# Reshaping a nanobody against a deazaflavin-dependent nitroreductase

The target is a deazaflavin-dependent nitroreductase family protein from Actinomycetes.

Target sequence: MSDQPTPDINDWNARIIAEVRASGGYAAWSSEAEFAAGRPVPPRIPGFGDSRGMPLILVHHTGAKTGRARISPLFYLPVGDSWAVFGTHGGSPHHPAWYRNLMADPQVTVEAGAETVSAVARLTEGAERAQIWAEQTALVPKFADFEVASGRQIPVVLLERAT

Starting nanobody, numbered sequentially: EVQLVESGGGVVQPGRSLRLSCAASGFTLDNYGMHWVRQAPGKGLEWIGNIFFLGRIFYNPSLKSLVTISRDDSTNTLYLQMNSLRAEDTAIYYCARGDGGLPGEYDEEFAYWGKGTLVTVSS

A model of the two together, with the target as the first chain:
Amino acid sequence: MSDQPTPDINDWNARIIAEVRASGGYAAWSSEAEFAAGRPVPPRIPGFGDSRGMPLILVHHTGAKTGRARISPLFYLPVGDSWAVFGTHGGSPHHPAWYRNLMADPQVTVEAGAETVSAVARLTEGAERAQIWAEQTALVPKFADFEVASGRQIPVVLLERAT
Amino acid sequence: EVQLVESGGGVVQPGRSLRLSCAASGFTLDNYGMHWVRQAPGKGLEWIGNIFFLGRIFYNPSLKSLVTISRDDSTNTLYLQMNSLRAEDTAIYYCARGDGGLPGEYDEEFAYWGKGTLVTVSS
């Protein structure tokens, strides 16, 4: 066994997933300590949600390396009947694992509010990508900061309903 | 180069408090989820909690009343405050960087870990 610990890190993700399901699509802004003290929110980033919290969808996908079922709570932009999701990875120079998973197997399930639907992930390119990215960065300027920090073009993926 | 260096460990008496530090370099803390994890002698890893890039903090429910996570963005340092320490809190304490700052951007494994700092609670 490596000297590096390998903890069960899914507890954090599982708590966000449970919160999104319980609230009908939101995760709270407040730190747990500030929430327990009855204090309002830590710094809000413009365009991230409202008083109900950060709006998230849950995307069910398959780990490209592991084959395991994964659920990722993702910030999104509604685009018609589809959901745009963004591979910002918090400004990391590396794409998030969910992006690589979606490119390897684009058949996903989306939980959005009370709705659960099958969808197909499609990477946007050219003018389509540019328009969605411009809309997202106008609404949530922090996303532009993530792109600068990352040193890469942020992938913009549409999750399109499979009907 | 990403580095995480924990400090503040040592021998403390039961019932006392201790604050651990994690100095980060090669990245800005407020762009990532940061985690505290511990490993007691002969035991598996136990997740303590994390701080989301927006400052929201999540705790292991079994440890919630004993610990407080914070960070100081001006010094790029993550903290773990532990109170009312017990012998069972003896462990190596690690900080680790998650994959990104937004929900769902985390991998199952942390790519970057500190070497750990030992806390011994001795009666």

All structures and effects on binding described here come from computational prediction, not laboratory measurement.

## The aromatic pair in CDR2

The first mutant combines F52S and F53R. The binder's Phe52 rests on target Trp12, and Phe53 on target Ile45, Phe48 and Phe146. The mutant underperforms in silico and cannot be placed reliably. Lost hydrophobic packing is a likely cause, though either substitution could be responsible. The starting design remains the parent, which is replaced only when a mutant outperforms it.

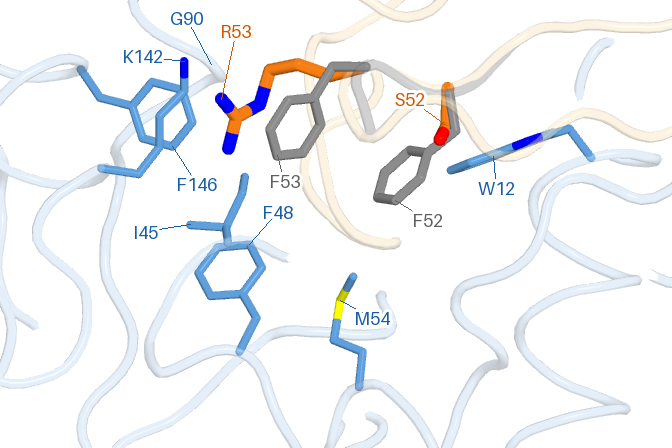
F52S and F53R, overlaid on the parent's pose, with old side chains gray, new ones orange and target residues, including Trp12, Phe48 and Phe146, blue. Throughout, dashed lines are the polar contacts of just the one model drawn; some don't hold up in repeat predictions, and the text doesn't count them.

## CDR3 and the surface around target His89

E105T replaces a binder glutamate that hydrogen-bonds to target Thr88, His89 and Gly90. Predicted binding weakens, and no dependable pose emerges. Short, branched and uncharged, threonine probably cannot reproduce that network.

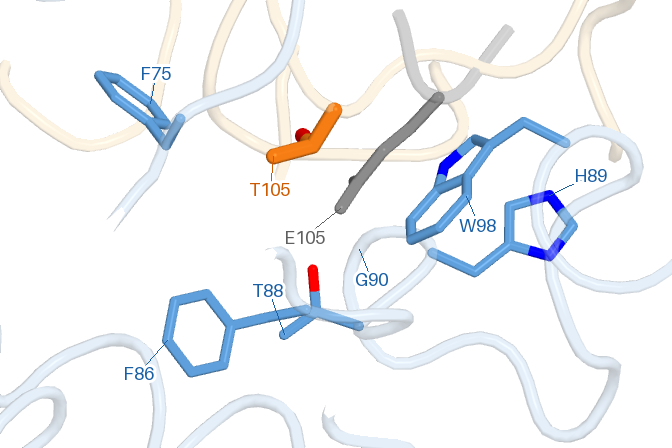
E105T beside target Thr88, His89 and Gly90.

G100F adds a ring where the binder's Gly100 grazes target His89 and Gly90. This mutant underperforms in silico, with its placement uncertain. The loop may need glycine's small size or backbone freedom.

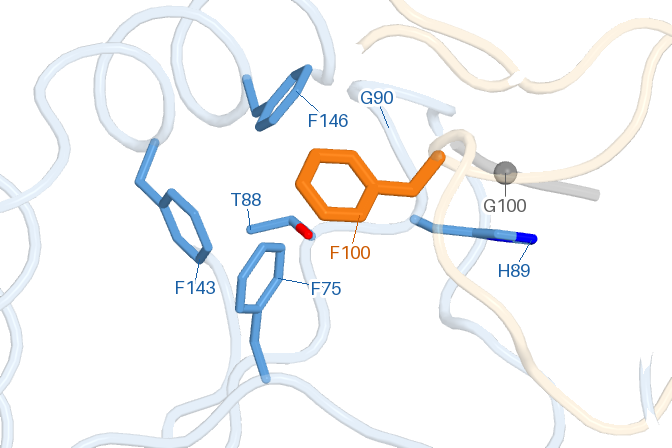
G100F near target His89, Gly90 and Phe146.

D99L and P103W alter the binder's Asp99, which lies against target His89, and Pro103, which sits on target Met54, Leu56 and Pro73. The mutant is predicted to bind more weakly. Without a trustworthy pose, crowding by tryptophan and loss of the aspartate both remain possible explanations.

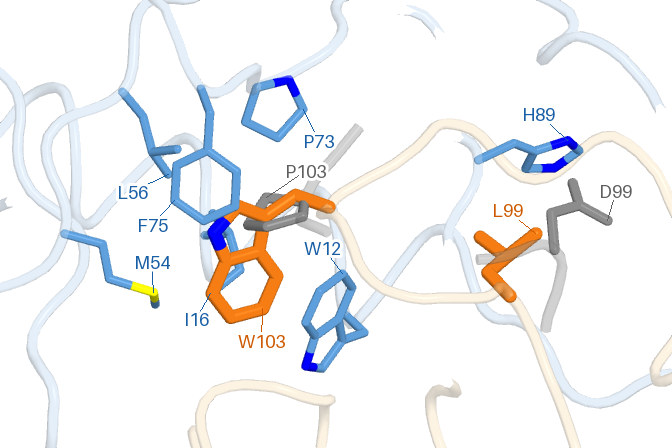
D99L and P103W with target Met54, Leu56, Pro73 and His89.

P103M changes the same proline, while E108W removes a salt bridge to target Arg70. Computed binding is essentially unchanged, so neither is kept. The binder's Met103 retains proline's partners and adds target Ile16, whereas Trp108 only brushes target Thr6, Pro7 and Ile9. Extra packing might offset the lost charge pair, or neither may matter much.

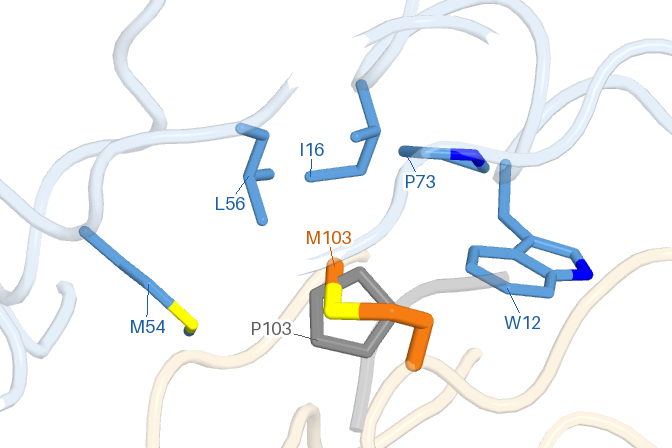
P103M among target Ile16, Met54, Leu56 and Pro73.

G100L returns to the binder glycine beside target His89 and Gly90. The parent outperforms it in silico, and the mutant has no clear pose. Aliphatic and aromatic replacements fare alike, suggesting that this position has little tolerance for bulk.

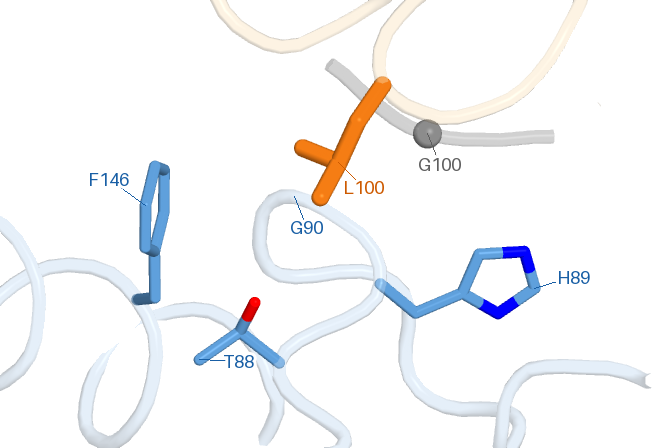
G100L, overlaid on the parent's pose, near target His89 and Gly90.

L102N and E105D change the binder's Leu102, which touches target Phe48, and the glutamate bonded to target Thr88, His89 and Gly90. This mutant is predicted to bind more tightly and becomes the parent. Its Asn102 lies against target Leu74 and hydrogen-bonds to the backbone of target Phe75, while Asp105 bonds to target Ser72. The binder's Gly104 and Tyr106 also pick up target Asn13. Short polar side chains seem to give the loop a better set of partners, although the credit cannot be divided between them.

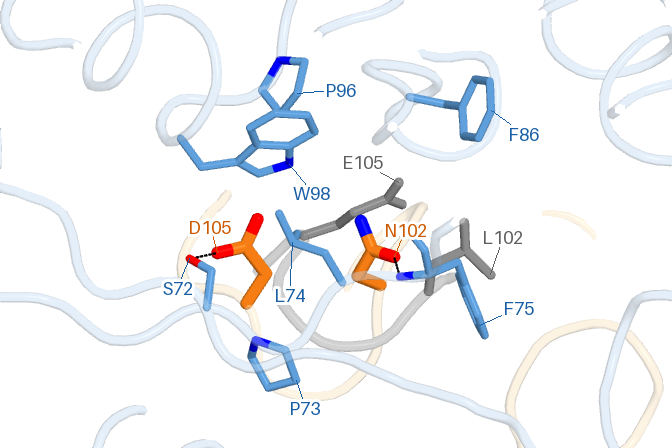
L102N and E105D with target Ser72, Leu74 and Phe75.

E109D shortens a binder residue that has no persistent target contact. The prediction hardly moves, and Glu109 stays. Aspartate also finds no lasting partner and preserves the charge, which probably explains the indifference.

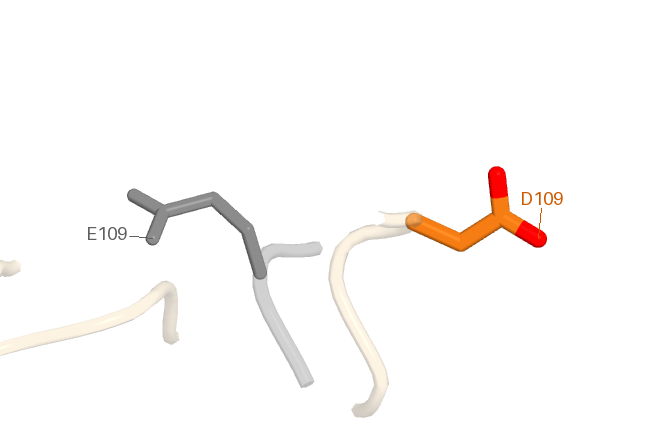
E109D, with the parent overlaid on the mutant's pose and no target residue close enough to draw.

## CDR2 beside target Ala28

R56F replaces a binder arginine that forms a salt bridge with target Glu19, bonds to the backbone of target Ala28, and leans on target Ala28, Trp29 and Met54. The mutant outperforms in silico and is carried forward. The pose shifts, setting Phe56 against target Ala28, Pro42, Pro43, Gly53 and Met54, and the binder's Gly104 gains a backbone hydrogen bond with target Pro73. This largely nonpolar patch plausibly suits a ring better than a charge. An exposed salt bridge can be worth little because water competes for both partners.

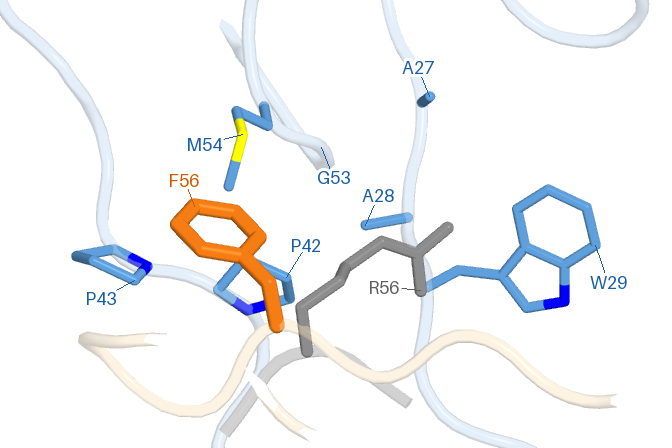
R56F among target Ala28, Pro42, Pro43 and Met54.

## CDR1 and CDR3 contacts

Y32L and D107Q change the binder's Tyr32, which rests on target Gly91, and Asp107, which skims target Arg70. Weaker binding is predicted. Leu32 meets target Gly90 instead, Gln107 only grazes target Ile9, and the binder's Asp99 loses target His89. Leucine may cover the glycine-rich loop less well than a flat ring, but the lost charge could also contribute.

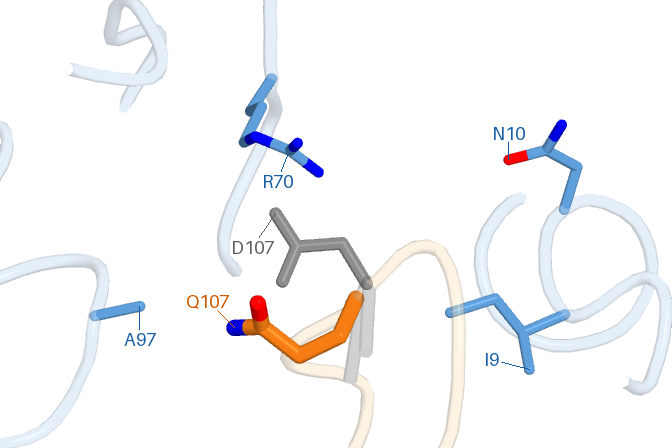
D107Q near target Ile9 and Arg70.

D30E and N31R alter two binder residues that hold target Lys142: Asp30 through a salt bridge and a backbone hydrogen bond, Asn31 through a hydrogen bond. Asn31 also pairs its backbone with that of target Gly91. The mutant underperforms by a wide margin in silico. Glu30 keeps the salt bridge and Arg31 reaches target Phe146 and Ala149, but those hydrogen bonds disappear. Their loss, perhaps with a new positive charge near the lysine, may explain the drop. Neither substitution can be singled out.

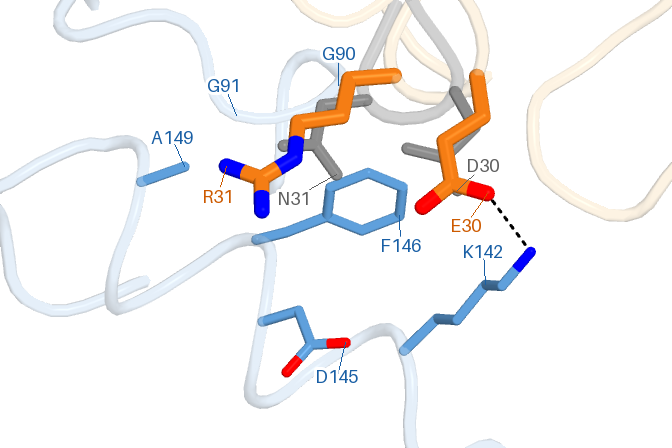
D30E and N31R with target Gly91, Lys142, Phe146 and Ala149.

Y32S removes the binder ring that covers target Gly91. This mutant is predicted to bind more weakly. Ser32 makes no sustained contact, and new CDR2 packing does not compensate. Together with the leucine mutant, this suggests that tyrosine's broad face is useful here.

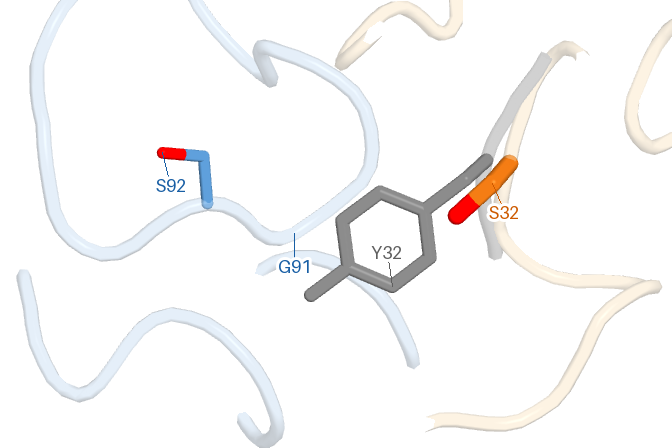
Y32S beside target Gly91 and Ser92.

P103F replaces the binder proline, now nestled against target Ile16, Met54, Leu56 and Pro73. In silico, it underperforms. Phe103 keeps all but Pro73, which also loses its backbone bond to the binder's Gly104. Since the tryptophan mutant also fares poorly and the methionine mutant holds level, a large, rigid ring may disturb the loop where a flexible chain can adapt.

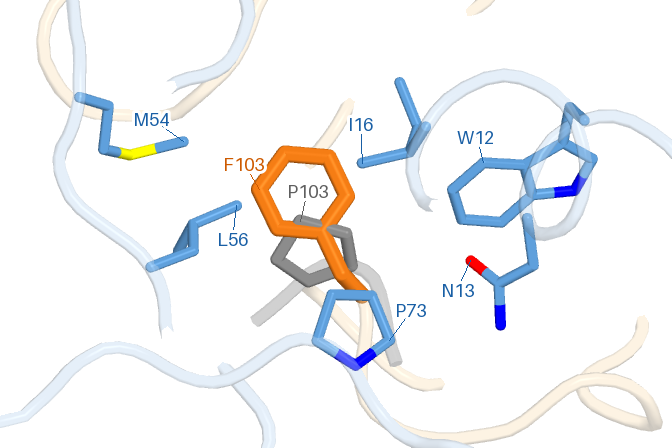
P103F among target Ile16, Met54, Leu56 and Pro73.

D30T removes the binder charge paired with target Lys142. Predicted binding stays about the same, and the parent keeps Asp30. Thr30 hydrogen-bonds to the lysine, while the binder's Leu54 and Lys64 gain contacts with target Val140 and Glu34, respectively. The salt bridge appears dispensable if a short polar group still engages the lysine.

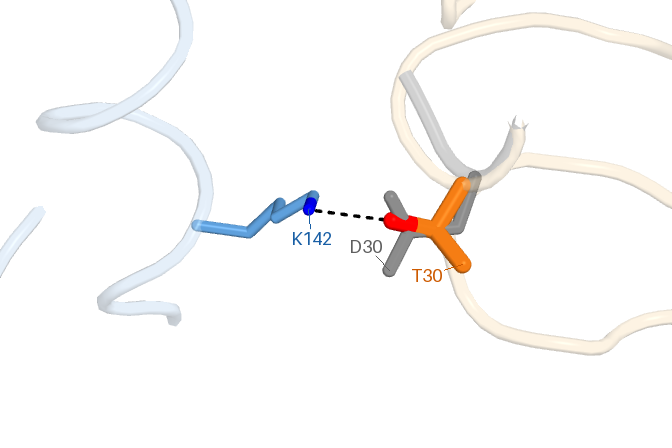
D30T beside target Lys142.

D30Q puts a longer, neutral side chain in place of that same lysine-bound aspartate. The mutant underperforms in silico. The pose shifts, and Gln30 scarcely reaches target Lys142. Across the glutamate, threonine and glutamine mutants, short length seems to matter more than charge.

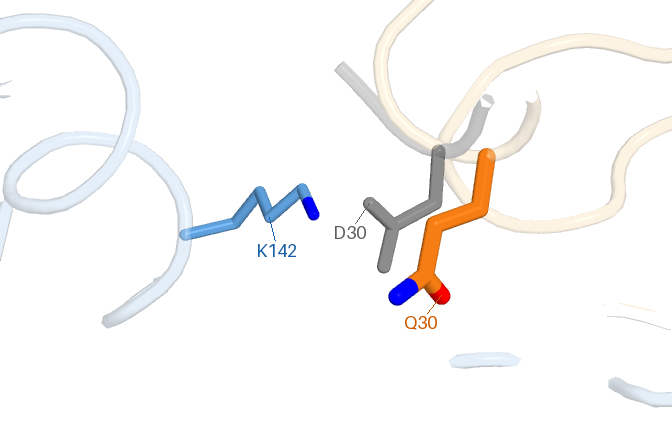
D30Q beside target Lys142.

## The flanks of CDR2 and CDR3

F58Q replaces a binder ring lying on target Ile16, Ala27 and Ala28. Tighter binding is predicted, making this the new parent. Gln58 keeps only Ala28, but the pose shifts: the binder's Tyr32, Phe52 and Asn102 gain target Gly90, Ala28 and Leu74, respectively. Other contacts vanish, including the bond between binder Gly104 and target Pro73. Removing the ring may let the loops settle better, though the contacts alone do not explain the gain.

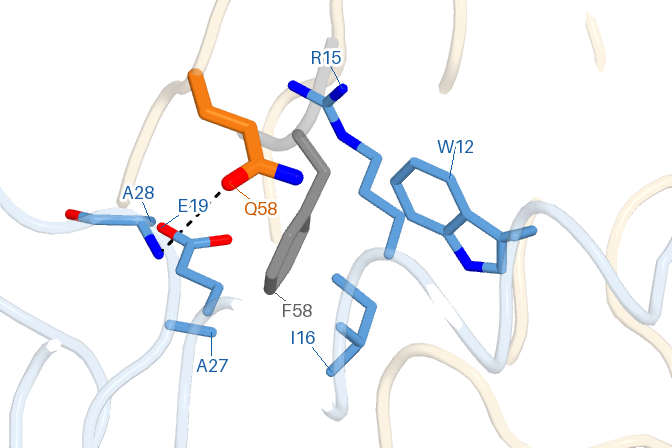
F58Q near target Ile16, Ala27 and Ala28.

E108L changes a binder glutamate that now lies against target His89. The mutant is predicted to bind far more weakly and is set aside. Leu108 makes only glancing contact with target Ile9, and in the shifted pose the binder's Phe52, Phe53 and Phe56 lose target Ala28, Met54 and Gly53, respectively, as other CDR2 contacts form. Glu108 may help orient this parent. That role would depend on context, since the earlier mutant containing E108W holds level.

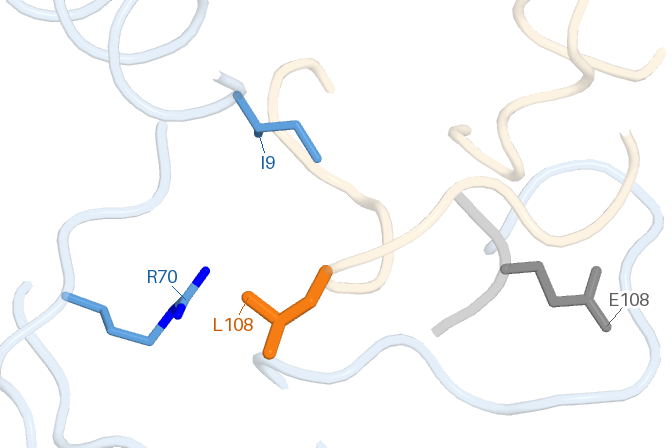
E108L near target Ile9 and Arg70, with the parent overlaid on the mutant's pose.

## The whole interface

The best design carries R56F, F58Q, L102N and E105D. It far outperforms the starting nanobody in silico, with moderate confidence in its modelled interface.

Final sequence: EVQLVESGGGVVQPGRSLRLSCAASGFTLDNYGMHWVRQAPGKGLEWIGNIFFLGFIQYNPSLKSLVTISRDDSTNTLYLQMNSLRAEDTAIYYCARGDGGNPGDYDEEFAYWGKGTLVTVSS

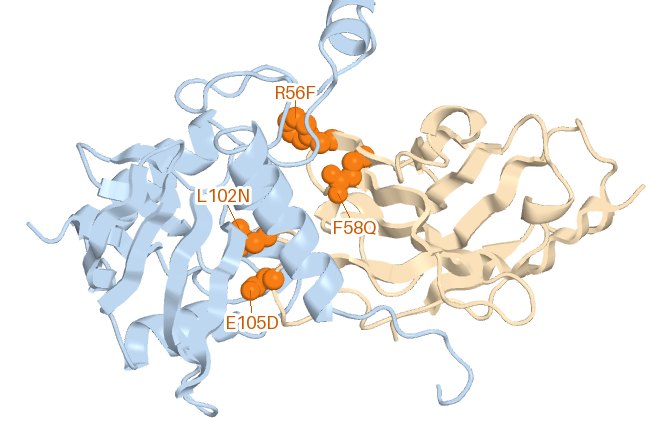
The final complex, with the target pale blue, the binder pale orange and side chains that differ from the start as orange spheres.

In the binder's CDR3, the predictions favor the short polar pair Asn102 and Asp105, bonded to target Phe75 and Ser72. Around them, they favor keeping Gly100, a compact nonpolar Pro103 on target Met54 and Leu56, and Glu108 beside target His89.

In CDR2, they favor aromatic rings at positions 52, 53 and 56, gathered around target Met54, with glutamine at 58. In CDR1, a short polar residue at 30 and Asn31 engage target Lys142, while Tyr32 covers the target's glycine-rich loop. The binder's Leu45, Trp47, Phe110 and Trp113 add hydrophobic packing around target Pro5, Pro7 and Trp12, although no mutant tests them.

The predictions disfavor bulk at binder position 100, large rings at 103, longer side chains at 30 and 31, smaller ones at 32, threonine at 105 and, in the final setting, leucine at 108.